# Changing an antibody interface against YlxR

The target is the uncharacterized protein YlxR from Bacillus subtilis: MNKHKKIPLRKCVVTGEMKPKKELIRVVRSKEGEISVDPTGKKNGRGAYLTLDKECILAAKKKNTLQNQFQSQIDDQIFDELLELAEKVKK

The starting binder is an antibody Fv: VH: EVQLVQSGAEVKKPGASVKVSCKASGYTFTGYFMHWVRQAPGQGLEWIGGINPYNGNAIYRRKFQGRVTMTADTSTSTVYMELSSLRSEDTAVYYCARTDLYYFDYWGQGTLVTVSS VL: DVQVTQSPSSLSASVGDRVTITCRSSQSVLGLEDKYPLSWYLHKPGKAPQLLIYEASSRASGVPDRFSGSGSGTDFTLTISSLQPEDFATYYCMQGSPNSFTFGQGTKVEIK

Backbone model:
């Protein structure tokens, strides 16, 4: 099979940079308004993407970037989960 | 049932301040931003700002920056909008509105604020 | 700042007419999942505004299907396929973003 796959690009809501989805982490708001981290990208709802990087995640928390993106609360647990994921990828 | 109930009409003199309240019920108060929109006589709708009732962070339209303060009281599920240094052109009906992402799905009944000398 | 302009500012129509209102923003904004954060509201004197359309083309709950929204980029349209007596009102589009919400100036739909 002779096929060239294009990696989907998404904007990091913190930096504005278009990046391959695999370099980003999705945070999703469900139809019921619940916010969760979506490492697989398969959760239903409306998602925002950010670079899976400690500085990016901390900047988003400080500047209310995700809260304003969703017009909704983002519990500190969400940011803690994102930071843990960023550490795992970094090594 | 989602309801937004606002405080009653106000009459103010130029230079004074007004504080309008919006009491929410029927949903998780801290889960949704609350916005304020006004309409002056003969004019269109004008967005003033919004607040995250969870952490108190607010965003204001630039025109109102420095004159408006929004606050939230989670114990009473109430948001407040205070507008200072009132002018006659601030005479308007003021609405609170809940957002679902980027659209206002529920609105308060409106509060008439009249500024006259 | 995003600027939002509606056209026309007013129109006269009869019951049963097809009505088209346009909304143009100064820049294209995409929200979550590449949805346009563009909505339409109906407003009658003495009443609170009512959401009609969200995400450019989705009808809000309880809104009759004679109301439809369309468009992309910077150009959006509200269509009322067959105007009813209760539809005489002022209509507003609004473009949202994480830090700013902008209404069009409104379109007054009047009888005859």
């Amino acid at each position: 099979m002779n096929k060239h796959k294009k990696i989907p690009l998404r904007k990091c809501v913190v930096t504005g940079e278009m990046k391959p989805k695999k370099e980003l982490i999705r945070v999703v708001r469900s139809k019921e308004g619940e916010i969760s981290v979506d490492p697989t990208g398969k959760k239903n709802g409306r998602g925002a993407y950010l670079t899976l990087d400690k500085e990016c995640i901390l900047a988003a928390k400080k500047k209310n970037t995700l809260q304003n993106q969703f017009q909704s609360q983002i519990d500190d647990q969400i940011f803690d989960e994102l930071l843990e994921l960023a550490e795992k990828v970094k090594k | 049932e989602v309801q937004l109930v606002q405080s009653g009409a106000e009459v103010k003199k130029p230079g004074a301040s007004v504080k309008v309240s919006c009491k929410a019920s029927g949903y998780t108060f801290t889960g949704y931003f609350m916005h304020w929109v006004r309409q002056a006589p003969g004019q269109g709708l004008e967005w003033i700002g919004g607040i995250n009732p969870y952490n108190g962070n607010a965003i204001y339209r630039r025109k109102f920056q420095g004159r408006v303060t929004m606050t939230a009281d989670t114990s009473t599920s109430t948001v407040y909008m205070e507008l200072s240094s009132l002018r006659s052109e601030d005479t308007a009906v003021y609405y609170c509105a809940r957002t679902d992402l980027y659209y206002f799905d529920y609105w308060g009944q409106g509060t008439l604020v009249t500024v006259s000398s | 700042d995003v600027q939002v302009t509606q056209s026309p500012s007013s129109l006269s129509a009869s019951v049963g007419d097809r009505v088209t209102i346009t909304c143009r923003s100064s820049q294209s904004v995409l929200g979550l999942e590449d949805k346009y954060p563009l909505s339409w509201y109906l407003h009658k004197p003495g009443k609170a505004p009512q959401l009609l359309i969200y995400e450019a083309s989705s009808r809000a709950s309880g809104v009759p299907d004679r109301f439809s929204g369309s468009g992309s980029g910077t150009d959006f349209t509200l269509t009322i396929s067959s105007l009813q007596p209760e539809d005489f009102a002022t209509y507003y589009c609004m473009q949202g973003s994480p830090n700013s919400f902008t209404f069009g100036q409104g379109t007054k739909v009047e009888i005859k």

The site on YlxR combines a mostly polar stretch, Gln67 to Gln73, with strands bearing Arg26, Arg29, Glu34 and Arg46. Binder residues are marked VH or VL, and unmarked residues belong to the target. Numbering is sequential along each chain. All structures and binding effects are computed, so experiments might show something different.

## Design 1: VH Asn57 to Gln, VH Leu101 to Ala, VL Glu55 to Asp

VH Asn57 touches Asn64, VH Leu101 rests against Arg29, Arg46 and Phe70, and VL Glu55 forms a salt bridge with Arg46. Changing all three probably gives looser binding than the running best, here the starting design.

VH Gln57 hydrogen-bonds to Asn64 and Gln67, and VL Asp55 keeps the bridge. VH Ala101 gains a backbone hydrogen bond with Phe70 but gives up leucine's packing, a plausible source of the loss.

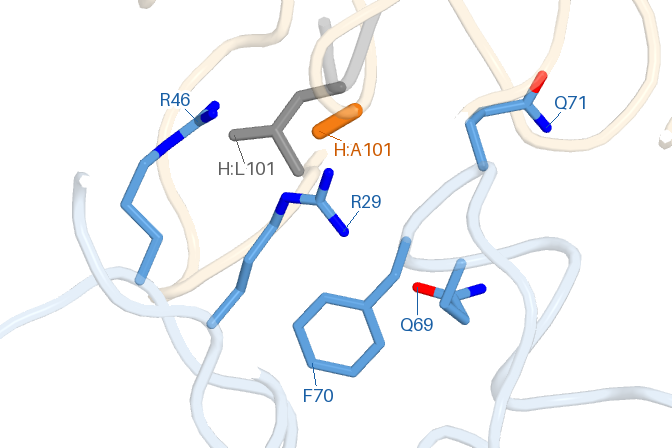
VH Leu101 to Ala near Arg29, Arg46 and Phe70, with the old side chain gray, the new one orange and target residues blue. The close-ups each come from a single predicted structure, whose polar contacts are dashed; only those that persist from model to model count as bonds in the text.

## Design 2: VL Glu33 to Gln, VL Ser97 to Asn, VL Pro98 to Ser

VL Glu33 pairs with Arg26, touches Arg46 and hydrogen-bonds to the Gly47 backbone. VL Ser97 grazes Gln71, while VL Pro98 contacts Asn68, Gln69 and Gln71. Predicted affinity following these changes decreases sharply.

No reliable bound structure emerges. Removing a charge beside two arginines, or a proline that stiffens its loop, could be responsible.

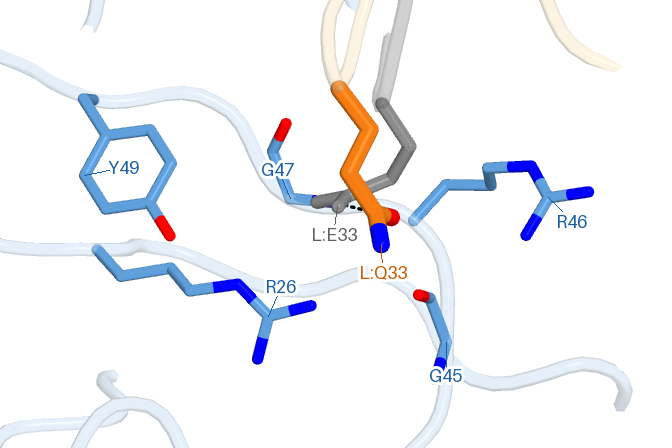
VL Glu33 to Gln near Arg26, Arg46 and Gly47.

## Design 3: VH Tyr102 to Leu

VH Tyr102 hydrogen-bonds to the Gln69 backbone and leans on Gln71. When you put leucine here, predicted affinity holds.

Leucine keeps the Gln71 contact without the hydrogen bond, suggesting that the bond is dispensable. The change is not retained.

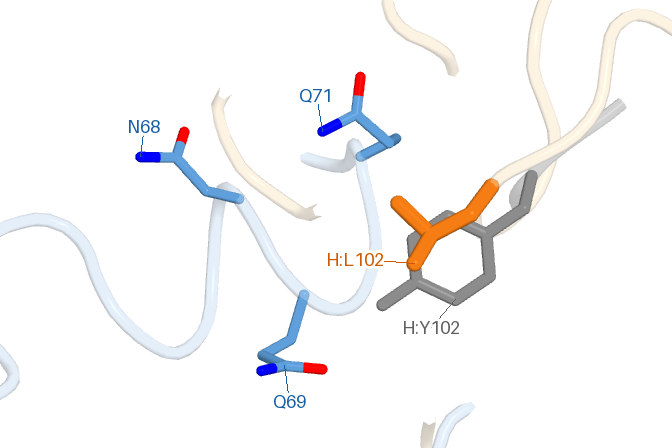
VH Tyr102 to Leu near Asn68, Gln69 and Gln71.

## Design 4: VL Leu32 to Gly

VL Leu32 nestles among Arg46, Gly47, Ala48 and Phe70. The glycine variant is predicted to bind worse.

Glycine makes no lasting contact, and neighboring VL Glu33 trades its Gly47 hydrogen bond for one with Tyr49. Leucine probably both fills this patch and helps position the loop.

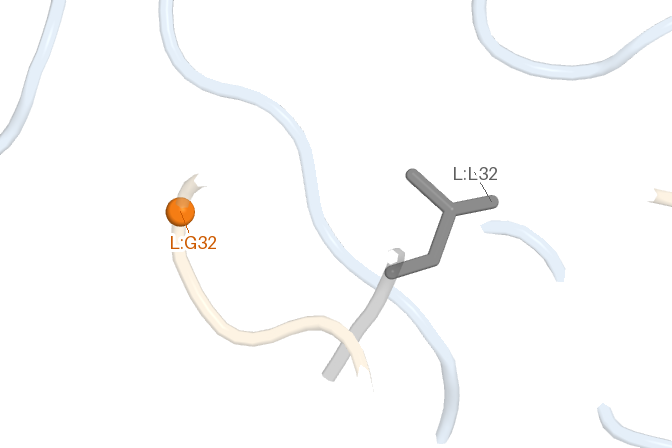
VL Leu32 to Gly, with the old binder overlaid on the new pose.

## Design 5: VH Asn55 to Gln, VL Leu32 to Glu, VL Ser97 to Gln

VH Asn55 hydrogen-bonds to Asn64, VL Leu32 fills the patch beside Phe70, and VL Ser97 brushes Gln71. This combination is flagged as probably far looser than the running best.

The binder cannot be placed with confidence. Burying a carboxylate beside Ala48 and Phe70 may be costly, though the other changes could contribute.

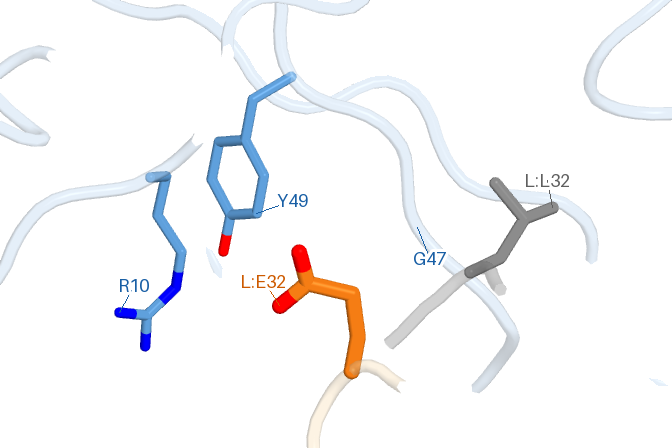
VL Leu32 to Glu near Arg10, Gly47 and Tyr49, with the old binder overlaid on the new pose.

## Design 6: VH Tyr32 to Phe, VH Tyr102 to Asn, VL Val29 to Ala

VH Tyr32 skims Arg29, Glu32 and Gln71, VH Tyr102 contacts Gln69 and Gln71, and VL Val29 has no consistent target partner. Computed affinity is maintained, and the starting design stays.

VH Phe32 remains peripheral, and neither VH Asn102 nor VL Ala29 engages the target. The contacts of VH Tyr102 again look expendable.

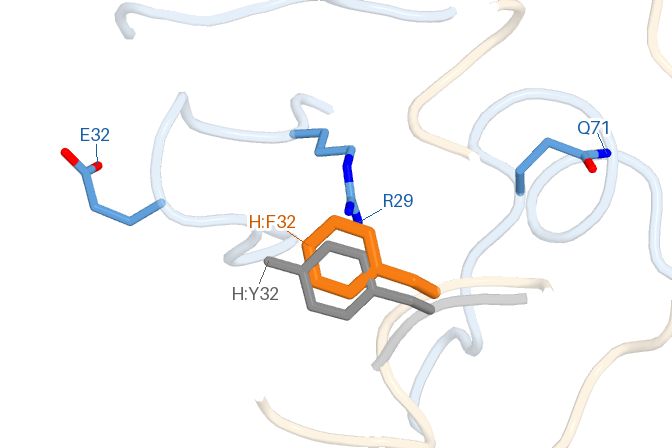
VH Tyr32 to Phe near Arg29, Glu32 and Gln71.

## Design 7: VH Tyr102 to Phe, VL Ser58 to Thr, VL Asn99 to Gly

VH Tyr102 meets Gln69 and Gln71, VL Ser58 makes no stable contact, and VL Asn99 hydrogen-bonds to Asn68. When you make these changes, predicted affinity falls steeply.

The modelled complex is too uncertain to explain why. Two hydrogen-bonding groups disappear, but the hydroxyl of VH Tyr102 has already seemed unnecessary.

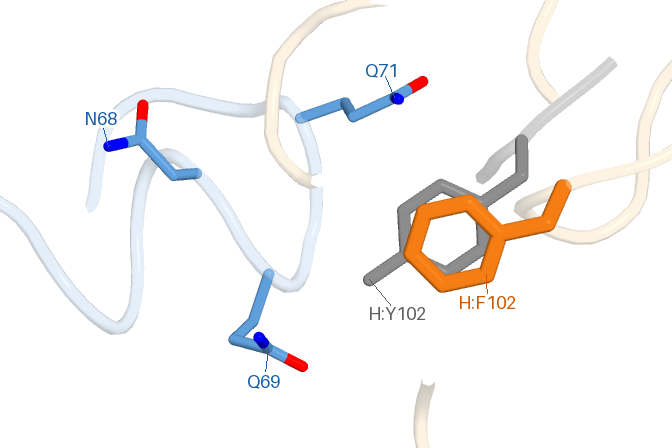
VH Tyr102 to Phe near Asn68, Gln69 and Gln71.

## Design 8: VH Gly31 to Lys, VH Tyr32 to Phe, VH Thr99 to Val

VH Gly31 lightly touches Gln71 through Gln73, VH Tyr32 skims Arg29, Glu32 and Gln71, and VH Thr99 lies against Gln71. This variant is predicted to bind slightly better and becomes the running best.

VH Lys31 forms a salt bridge with Glu34, VH Phe32 stays peripheral, and VH Val99 preserves the Gln71 packing. The new charge pair is a likely contributor, although it is not tested alone.

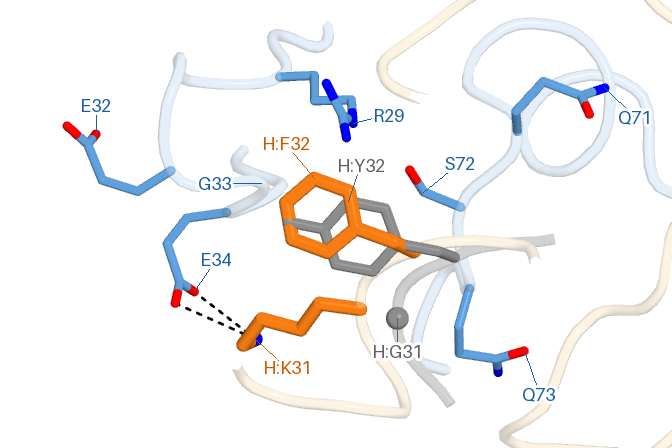
VH Gly31 to Lys and VH Tyr32 to Phe near Arg29, Glu34 and Gln71.

## Design 9: VH Val99 to Asn, VL Leu32 to Ile, VL Phe101 to Leu

VH Val99 and VL Phe101 both press on Gln71, while VL Leu32 sits by Arg46 and Phe70. Replacing them probably gives far looser binding than the running best.

No dependable pose results. Reshaping the packing around both Gln71 and Phe70 may disturb too much at once.

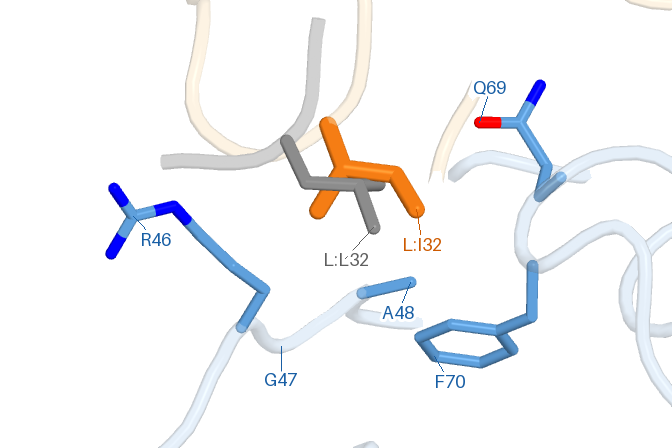
VL Leu32 to Ile near Arg46, Ala48 and Phe70.

## Design 10: VH Lys31 to Arg, VH Tyr102 to Ser, VL Asn99 to Gly

VH Lys31 pairs with Glu34, VH Tyr102 contacts Gln69 and Gln71, and VL Asn99 now only grazes Asn68. Modelled affinity is maintained, so design 8 stays.

VH Arg31 lacks the salt bridge but lies along Gly33 and Glu34, its backbone bonding to Ser72. VH Ser102 and VL Gly99 make little or no contact. Added packing by VH Phe32 may offset the losses.

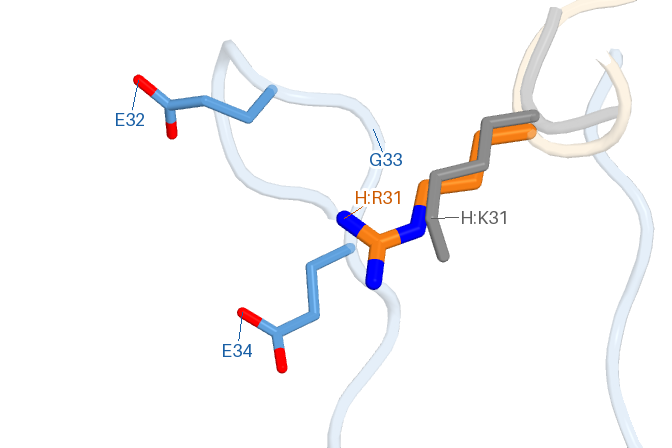
VH Lys31 to Arg near Glu32, Gly33 and Glu34.

## Design 11: VH Asp100 to Gln

VH Asp100 forms a salt bridge with Arg29. When you put glutamine here, predicted affinity rises, making this the running best.

Glutamine hydrogen-bonds to Arg29 and to the backbone of target Lys31, while VH Lys31 gains contacts with Arg29, Gly33 and Ser72. The longer, neutral side chain probably reaches these partners at a lower cost in shed water.

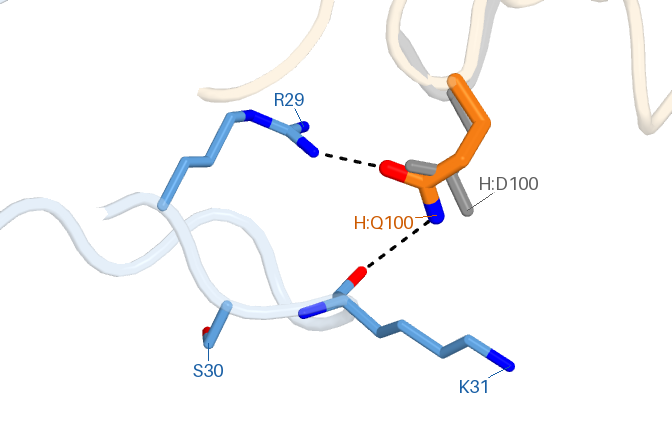
VH Asp100 to Gln near target Arg29, Ser30 and Lys31.

## Design 12: VH Tyr102 to Ser, VL Val29 to Ala, VL Lys35 to Val

VH Tyr102 still meets Gln69 and Gln71, VL Val29 has no regular contact, and VL Lys35 brings a positive charge against Arg46. The variant is predicted to bind slightly better, and all three changes carry forward.

VH Ser102 and VL Ala29 do not engage the target. VL Val35 still touches Arg46, which gains a salt bridge with VL Glu33. Relief of charge repulsion is a plausible explanation, though not isolated.

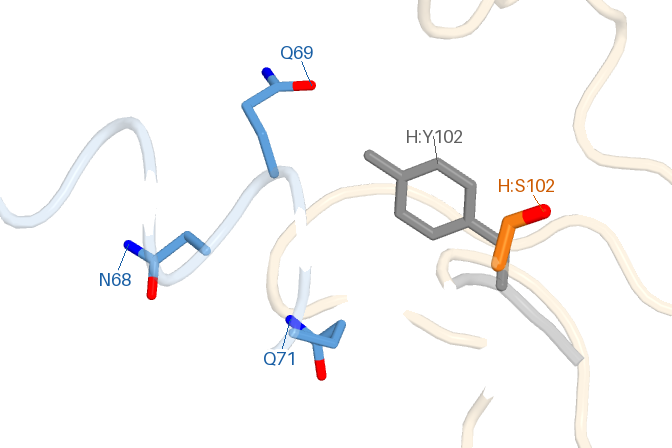
VH Tyr102 to Ser near Asn68, Gln69 and Gln71.

## Design 13: VH Tyr54 to Asn, VL Leu32 to Tyr, VL Pro98 to Thr

VH Tyr54 rests on Gln73, VL Leu32 spans Arg46 through Ala48 plus Gln69 and Phe70, and VL Pro98 touches Asn68 and Gln69. This set is flagged as probably far looser than the running best.

VH Asn54 and VL Thr98 keep those partners. VL Tyr32 hydrogen-bonds to the Gln69 backbone but loses Gly47, Ala48 and Phe70, suggesting that its ring fits the patch poorly.

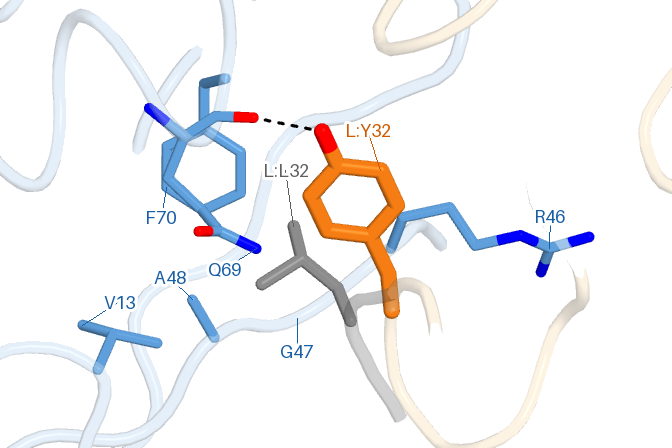
VL Leu32 to Tyr near Arg46, Gln69 and Phe70.

## Design 14: VL Asp34 to Gly

VL Asp34 has no persistent target contact. Predicted affinity following the change is maintained, and design 12 stays.

Glycine makes no lasting contact either, so this side chain probably matters little.

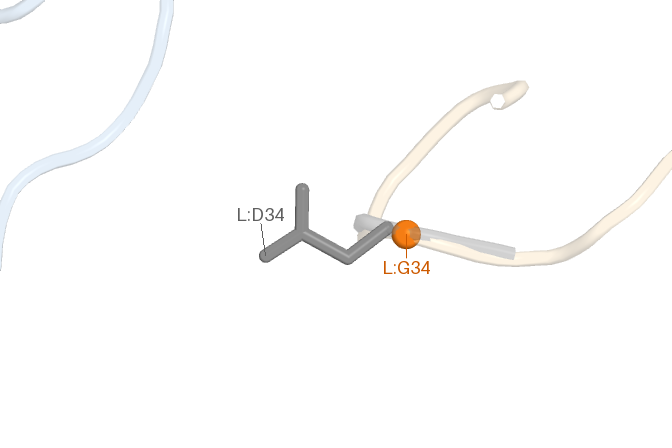
VL Asp34 to Gly in close-up.

## Design 15: VH Val99 to Thr, VL Ser58 to Thr, VL Asn99 to Gly

VH Val99 presses on Gln71, VL Ser58 lacks a target partner, and VL Asn99 brushes Asn68 and Gln71. When you introduce these changes, predicted affinity falls sharply.

VH Thr99 still meets Gln71, while neither new VL residue holds a contact. VH contacts shift around Gln73, but nothing clearly explains so large a loss.

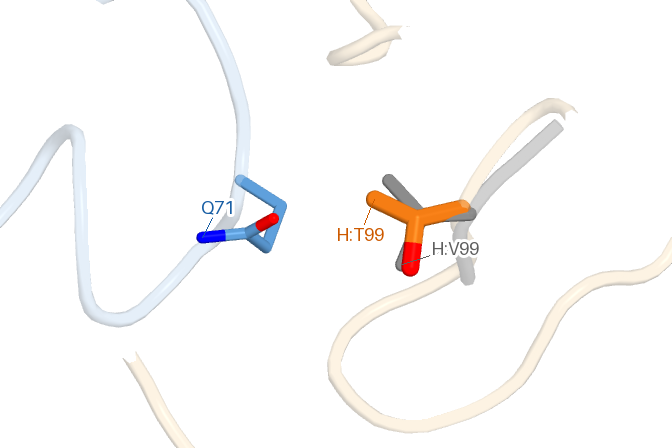
VH Val99 to Thr beside Gln71.

## The resulting binder

The overall best is design 12, predicted to bind far better than the start: VH: EVQLVQSGAEVKKPGASVKVSCKASGYTFTKFFMHWVRQAPGQGLEWIGGINPYNGNAIYRRKFQGRVTMTADTSTSTVYMELSSLRSEDTAVYYCARVQLSYFDYWGQGTLVTVSS VL: DVQVTQSPSSLSASVGDRVTITCRSSQSALGLEDVYPLSWYLHKPGKAPQLLIYEASSRASGVPDRFSGSGSGTDFTLTISSLQPEDFATYYCMQGSPNSFTFGQGTKVEIK

It carries Gly31 to Lys, Tyr32 to Phe, Thr99 to Val, Asp100 to Gln and Tyr102 to Ser in VH, with Val29 to Ala and Lys35 to Val in VL.

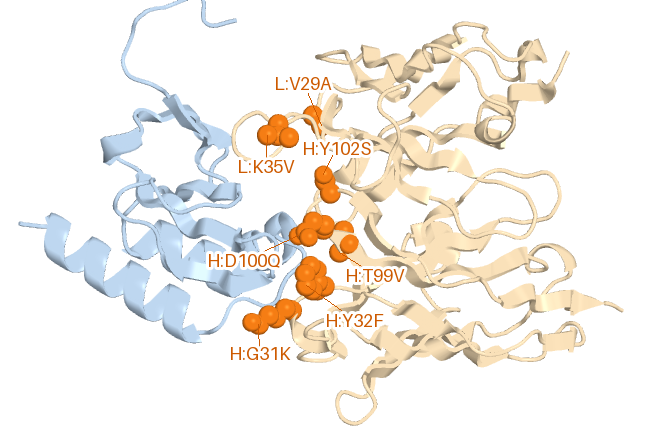
The final complex, with the target pale blue, the binder pale orange and changed side chains as orange spheres.

## What YlxR wants from a binder

The predictions favor VL Leu32 against Ala48 and Phe70, with VH Leu101 packing nearby. Around Arg26 and Arg46, they favor acidic VL Glu33 and VL Glu55 alongside uncharged VL Val35. Opposite charge is not always preferred, since Arg29 is better served by VH Gln100 than by aspartate. Gln71 is held by VH Phe33, VH His35, VH Val99 and VL Phe101, and a long basic side chain at VH 31 appears to suit Glu34. VH 102 and VL 34 tolerate smaller residues.

The predictions argue against replacing VL Leu32: every design that does so fares worse, although only glycine is tested alone. Positive charge beside Arg46 also looks unfavorable. Changes at VL 58, VL 97 and VL 98 deserve caution, but their large predicted losses all come in combinations, so none can be blamed individually.